The target is the bacterial ribonuclease VapC.

Target sequence: MILIDTSVWISLYRKDKAEIGQKMWALTAANEAALCGQVWVEFVGGFRKKDQRKEYEKLLKAYPFLDTSREAYEKAAEFLANHPRLGAGDAIIAATAVTQKVPLLTLDHDFKVLEKEGLEIISSAP

Starting binder sequence: DYIEKYSSMSFKEAIDAGADLFAKFLKALKSGSSSARKYAIQLAAIIYVLLKRHGSDGVDKDKLKALYRFVYVLVSGSSSSDSDDDDLDFD

The two are predicted to dock like this:
Amino acid sequence: MILIDTSVWISLYRKDKAEIGQKMWALTAANEAALCGQVWVEFVGGFRKKDQRKEYEKLLKAYPFLDTSREAYEKAAEFLANHPRLGAGDAIIAATAVTQKVPLLTLDHDFKVLEKEGLEIISSAP
Amino acid sequence: DYIEKYSSMSFKEAIDAGADLFAKFLKALKSGSSSARKYAIQLAAIIYVLLKRHGSDGVDKDKLKALYRFVYVLVSGSSSSDSDDDDLDFD
Repeated sequence: MILIDTSVWISLYRKDKAEIGQKMWALTAANEAALCGQVWVEFVGGFRKKDQRKEYEKLLKAYPFLDTSREAYEKAAEFLANHPRLGAGDAIIAATAVTQKVPLLTLDHDFKVLEKEGLEIISSAP
Repeated sequence: DYIEKYSSMSFKEAIDAGADLFAKFLKALKSGSSSARKYAIQLAAIIYVLLKRHGSDGVDKDKLKALYRFVYVLVSGSSSSDSDDDDLDFD
């Protein structure tokens, strides 16, 4: 199971990295791609048009969903305290991955600093 | 035809072929190439063949439906609403 960051979903929407599409197709078929609540809010919330939002919600409902526990929020707060330039959304996503013991697939280099905090990052390249 | 071609493949072979076609599909959509329709038809054929095989190793019915929705949302987004992207606000 791999947590898929918002940046990957945005890249798919924008069609700007064909290799990410190839990887997501394979992960979807293998039932290894997962979401969390913060990713859902960030990606779906970016669609102003209700029809687009509904279609992307139908897509995302097919993916496993990883809960963000109270422990994850506590960990996210530690990440922000230790890394003040990190966004709160990124901290929550990373803490969900760490507490669920799953790697993160992301295109956002801001997560790199959290590898020393136990975050496993999967490269977009094989 | 495509249905016959993909019917002769294993599940893994068909899924791997789909991954390659999906990458080509995204490139064609990004560039506005008419080839995007050809790739979408092939992807739909793969998904159709795998749905007809019904529940086995690797891919279940719900994941095949997710792959179909991938293709559908990307086609729909490129055909009529690309100019409306100014309403998008990703954090």

Every structure and outcome described here comes from calculation, and none reflects a measured affinity.

Trial 1. With the starting binder as the template, the best design so far, what does K30D in its helix 2 do?

Result: Predicted binding is much weaker. K30 rests against target K15, whereas D30 hardly reaches it. An acid near a lysine might look attractive, but losing the long, positive side chain appears to cost more than any attraction returns.

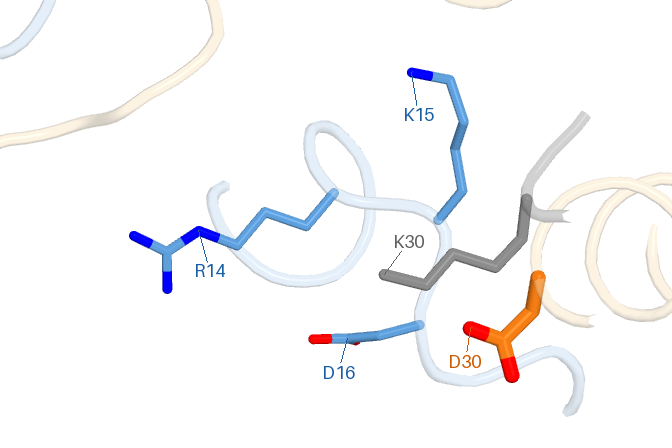
K30D beside target R14, K15 and D16, with the old side chain in gray, the new one in orange and target residues in blue. Only one of the repeated predictions is pictured each time, with dashes for its possible hydrogen bonds; a bond that most other predictions lack is treated as absent in the text.

Trial 2. How does the design fare with F90E, in the binder's C-terminal loop?

Result: The calculation disfavors it. The phenyl ring covers a largely nonpolar patch formed by target I10, Y13, F43, G46 and F47, while E90 makes no lasting contact. A carboxylate is costly to take out of water, and this surface probably offers little in exchange.

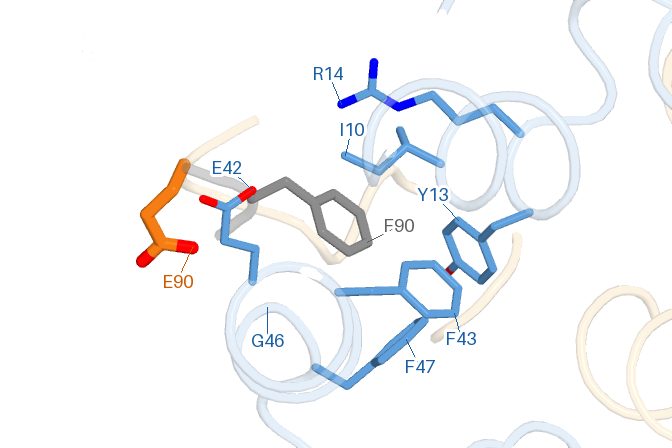
F90E with the target patch that includes I10, Y13, F43 and F47.

Trial 3. What follows from K63Q in the binder's helix 4?

Result: Predicted binding is stronger, and K63Q enters the template. K63 lies against target N31 and hydrogen-bonds to both that residue and the backbone of target A62. The neutral Q63 still touches N31 but makes neither bond in this model, so the contacts do not explain the gain.

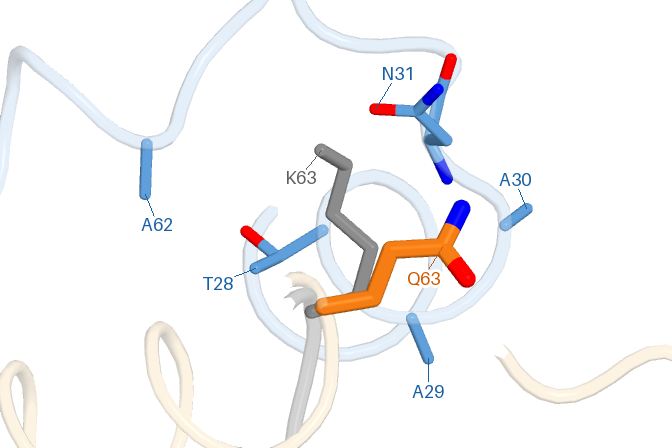
K63Q near target A29, N31 and A62.

Trial 4. Does A23N, in helix 2, help or hurt?

Result: It is strongly disfavored by the calculation. The small A23 sits against target A18 and Q22. N23 gains a hydrogen bond to Q22 but leaves A18; nearby, binder A19 loses target Q22, while binder L26 picks up target A18 and G21. A polar amide may suit this close approach between helices poorly, even when it finds a bonding partner.

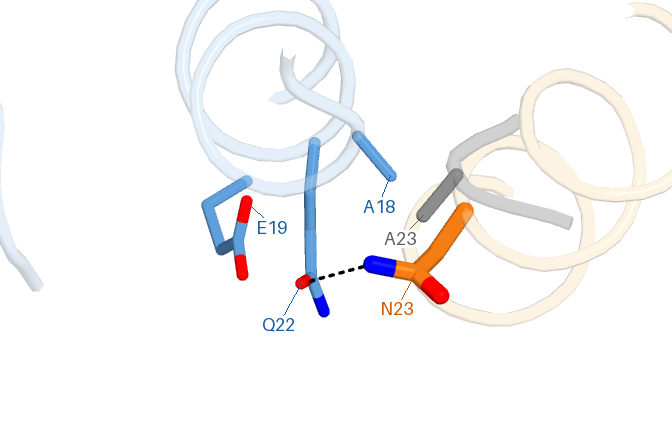
A23N facing target A18, E19 and Q22.

Trial 5. What is the effect of L67I in helix 4?

Result: Predicted binding is far weaker. L67 nestles against target W25, T28 and A29, but with isoleucine the binder cannot be placed reliably, leaving no new contacts to interpret. The residues are equal in size and both nonpolar, which suggests that moving the branch closer to the backbone spoils the fit or the helix.

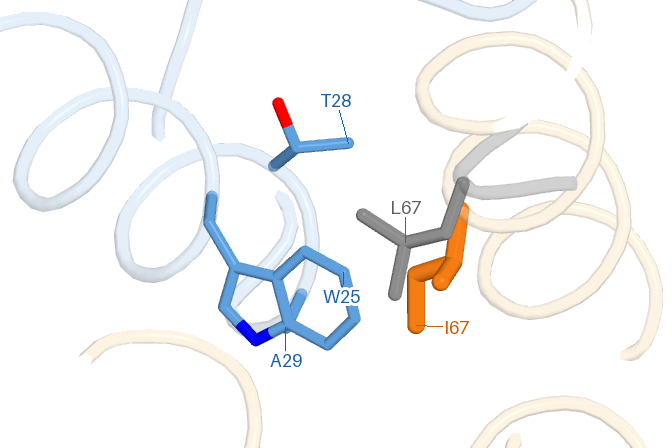
L67I with target W25, T28 and A29.

Trial 6. How does I15R, in helix 2, compare with the template?

Result: The calculation disfavors it by a wide margin. I15 touches target A29, and its backbone hydrogen-bonds to target W25. R15 keeps both interactions and adds target A26, while binder A66 meets target Y63. Added contact is no guarantee of improvement: the likely cost is a charge set against alanines that cannot compensate for it.

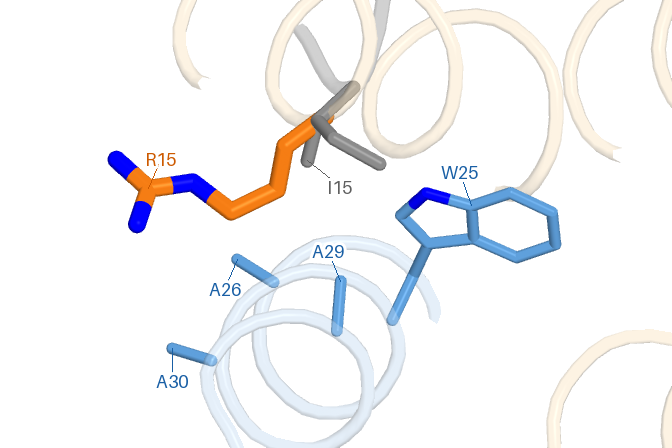
I15R alongside target W25, A26, A29 and A30.

Trial 7. What happens with K30R in helix 2?

Result: Predicted binding is essentially unchanged, and the template keeps lysine. In the current template, K30 touches target K15 and hydrogen-bonds to the backbone of target R14. R30 does the same and also reaches target D16. Taken with K30D, this suggests that the position suits a long, positive side chain, with either one serving.

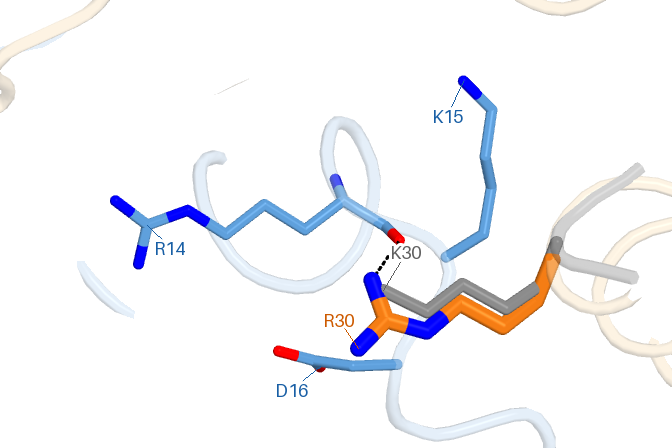
K30R next to target R14, K15 and D16.

Trial 8. What does the calculation make of A23P in helix 2?

Result: The edit is favored, so the template now carries K63Q/A23P. P23 retains alanine's contacts with target A18 and Q22 and adds target G21. Binder L26 gains target A18, and binder A19 loses target Q22, but both shifts also accompany A23N and so are unlikely to explain the gain alone. Proline often disrupts helices, yet here its compact, nonpolar ring seems to fill the shallow surface better than a methyl group or an amide.

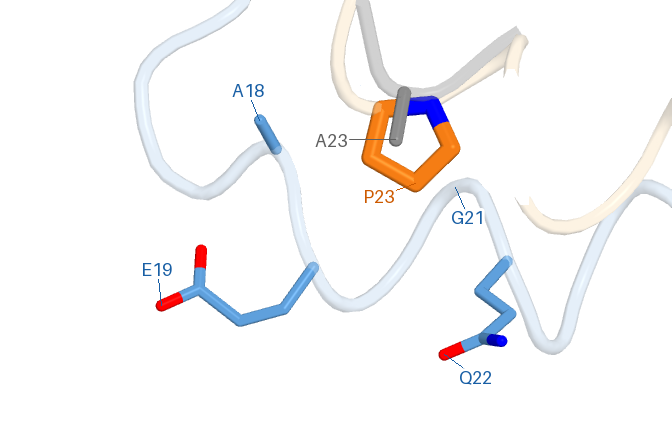
A23P opposite target A18, E19, G21 and Q22.

Trial 9. How does the design respond to L26E, one turn further along helix 2?

Result: Predicted binding becomes much weaker. L26 spans target K15 and A18, whereas E26 touches only K15 and forms no salt bridge with it. Binder A19, K27 and F70 lose target W25, A18 and W9 respectively, despite some new contacts from helix 4. Leucine's nonpolar bulk probably helps seat helix 2 in a way that a charged group cannot.

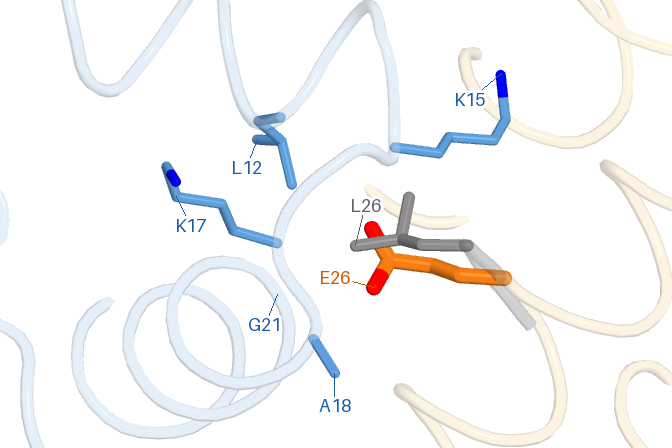
L26E among target L12, K15, K17, A18 and G21.

Trial 10. What comes of S31A in helix 2?

Result: The calculation is about neutral, and serine stays. Neither side chain keeps up a contact with the target. Alanine generally stabilizes helices more than serine does, but no clear benefit shows here.

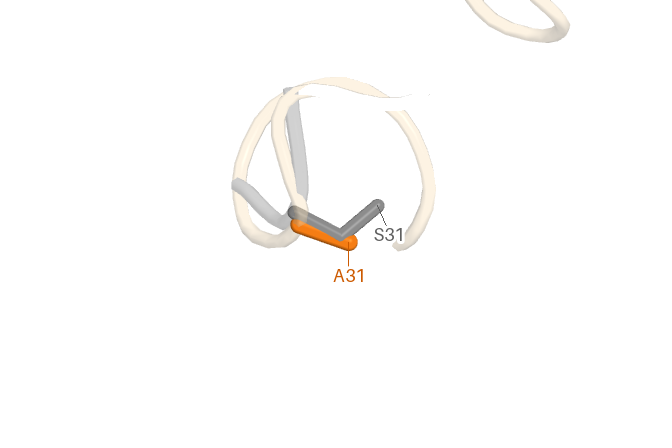
S31A, with no target residue near enough to be drawn.

Trial 11. Does F22M, in helix 2, change the prediction?

Result: It is heavily disfavored. F22 lies against target G21 and W25, and M22 touches both as well as target Q22. Its neighbors rearrange: although some contacts form, binder A19 loses target W25, binder P23 loses target A18, and binder D20 no longer hydrogen-bonds to target Q22. A flexible chain may be a poor substitute for a flat, rigid ring beside the target's tryptophan.

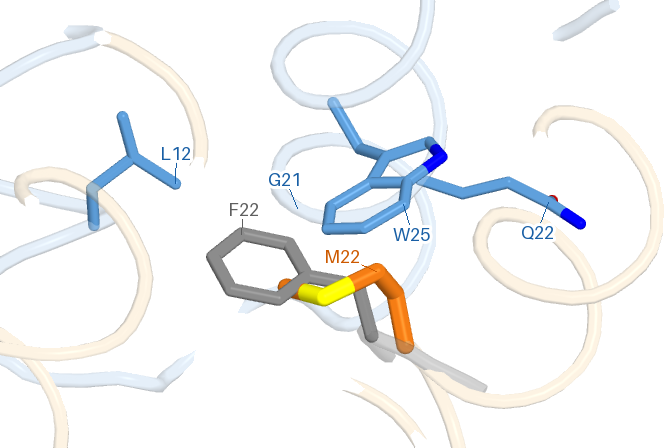
F22M with target L12, G21, Q22 and W25.

Trial 12. Where does Y72K, in helix 4, leave the design?

Result: Predicted binding stays about level, and the edit is not carried forward. Y72 only grazes target E55, and K72 has no persistent partner. No salt bridge forms despite the nearby acid, suggesting that this position is too peripheral to matter much.

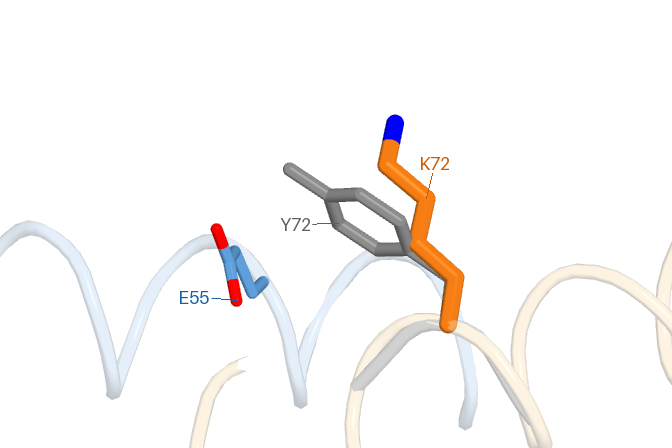
Y72K and target E55.

Trial 13. How is G77R, in helix 4, judged?

Result: The calculation strongly disfavors it. G77 just brushes target Q52, and with arginine there is no trustworthy model of the complex. There may be too little room for a large side chain, or the backbone may need glycine's flexibility, but no contacts are available to settle the cause.

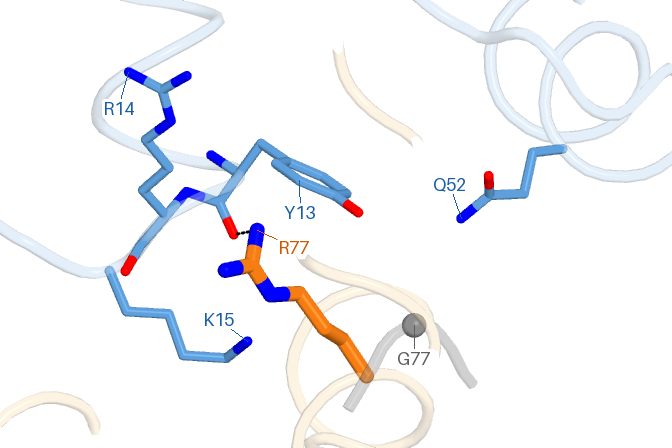
G77R with target Y13, R14, K15 and Q52.

Trial 14. What does D87Y do in the binder's C-terminal loop?

Result: Predicted binding is much the same, so the template retains aspartate. D87 forms a salt bridge with target R14. Y87 instead settles on target I10, Y13, F43, G46 and F47, largely the patch that binder F90 occupies in the template, and hydrogen-bonds to the F43 backbone. Binder D86 gains a salt bridge to target K49, and binder L88 a backbone hydrogen bond to target G46. The loop seems to trade one arrangement for another of similar worth.

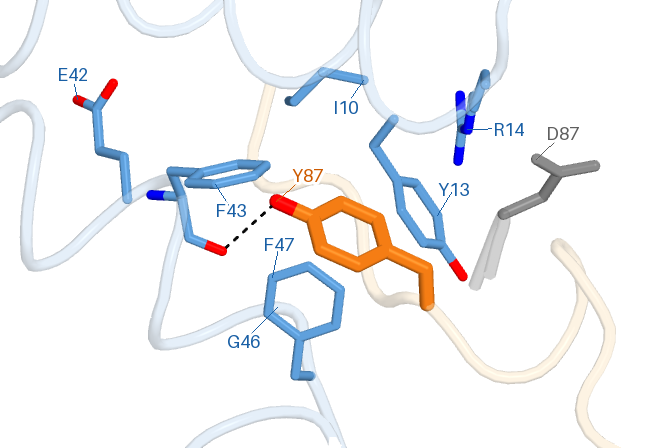
D87Y near target I10, Y13, R14, F43 and F47, with the old binder laid onto the new pose.

Trial 15. What is the outcome of F70R in helix 4?

Result: Far weaker binding is predicted. F70 sits against the nonpolar target residues W9, L12 and L59. R70 keeps L59 but leaves the others, lying along target K58 and hydrogen-bonding to its backbone. The binder also shifts, its I15 losing target A29 and its F22 losing target G21 as other contacts form. The ring probably acts as a hydrophobic anchor that a charged side chain cannot replace.

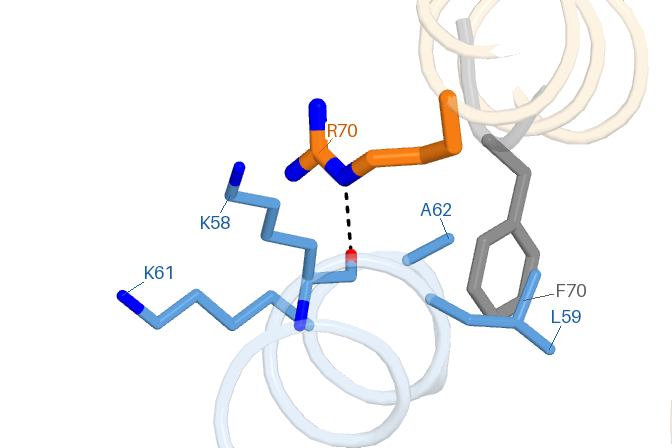
F70R near target K58, L59, K61 and A62, with the old binder superimposed on the new pose.

Trial 16. How does V73F, in helix 4, fare?

Result: It is disfavored, and by a large margin. V73 touches target E55 and Y56. F73 leaves E55, keeps Y56 and extends to target L12, Y13, F43 and L59. Meanwhile helix 2 rearranges, with binder A19, D20 and K27 losing their links to target W25, Q22 and A18. The larger ring may find its extra partners at the expense of the overall fit.

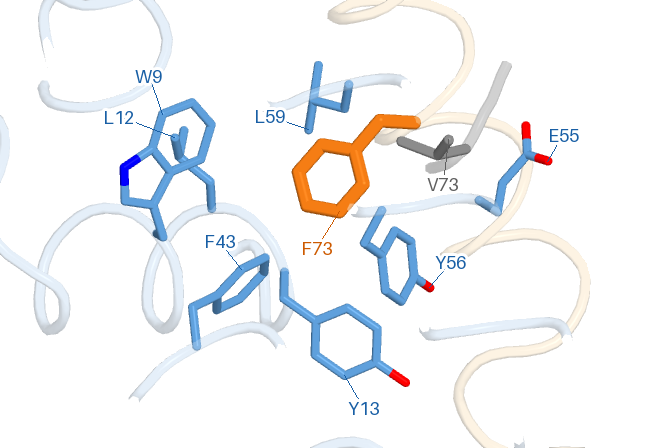
V73F among target L12, Y13, F43, E55, Y56 and L59.

Trial 17. What does K30N bring to helix 2?

Result: Predicted binding is much weaker. Both K30 and N30 touch target K15, so the direct contact says little. Elsewhere, alongside some gains, binder D20, L26 and F70 lose target Q22, A18 and W9. Because neutral asparagine fares badly just as aspartate does, while arginine is tolerated, the likely problem is lost length or positive charge.

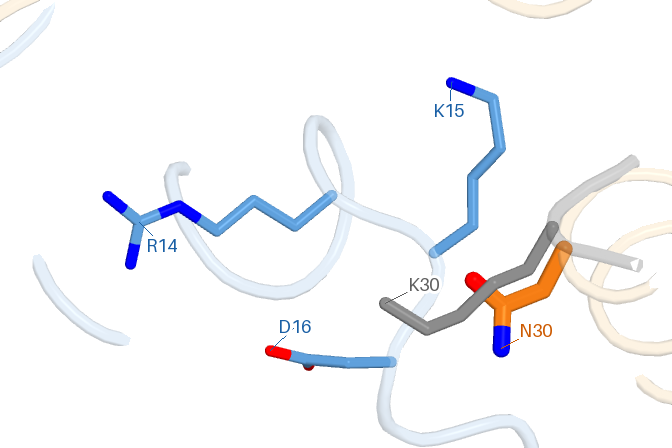
K30N beside target R14, K15 and D16.

Trial 18. How does F22W, in helix 2, compare with the template?

Result: The calculation disfavors it sharply. W22 keeps phenylalanine's contacts with target G21 and W25 and adds target Q22. As with methionine, binder A19 loses W25 and gains a backbone hydrogen bond to Q22, while binder D20 loses its bond there; binder K27 also leaves target A18. Neither a flexible chain nor a larger ring serves, suggesting that the site selects for phenylalanine's size and shape.

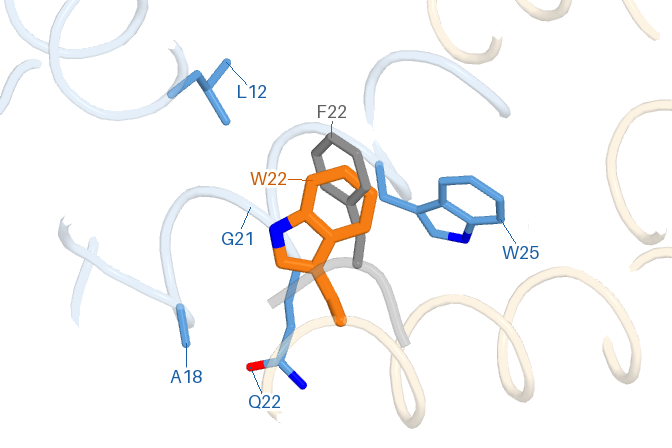
F22W with target L12, A18, G21, Q22 and W25.

The best design overall is A23P/K63Q. Its predicted binding is far stronger than that of the starting binder, and its interface is modelled with confidence.

Final binder sequence: DYIEKYSSMSFKEAIDAGADLFPKFLKALKSGSSSARKYAIQLAAIIYVLLKRHGSDGVDKDQLKALYRFVYVLVSGSSSSDSDDDDLDFD

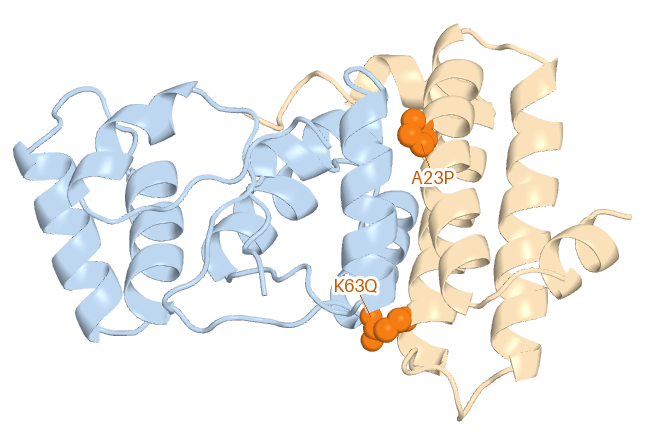
The whole final complex, with the target in pale blue, the binder in pale orange and the side chains changed by A23P/K63Q as orange spheres.

Against this target, the predictions favor closely fitted nonpolar side chains on binder helices 2 and 4. Target W25 is central, contacted by binder I15, A19, F22 and L67, along with L43 and I47 from helix 3. On helix 2, the preferred residues are a nonpolar one at 15, phenylalanine at 22, a compact proline at 23, leucine at 26, and lysine or arginine at 30, beside target K15.

On helix 4, the predictions favor glutamine over lysine at 63, where in the final model it touches target A29 and hydrogen-bonds to target N31. They also favor leucine at 67, phenylalanine at 70 against target W9, L12 and L59, a small valine at 73 and glycine at 77. In the binder's loop, an aromatic ring such as F90 suits the patch around target I10, F43 and F47, while binder D87 and D89 pair with target R14 and R48. Binder positions 31, 72 and 87 tolerate the replacements tried.

The changes to avoid, by these predictions, are charges at the binder's nonpolar positions 15, 26, 70 and 90, short polar side chains at 23 and 30, and added bulk at 73 and 77. Even conservative changes of shape at 22 and 67 are strongly disfavored, so fit appears to matter more than simply touching more of the target.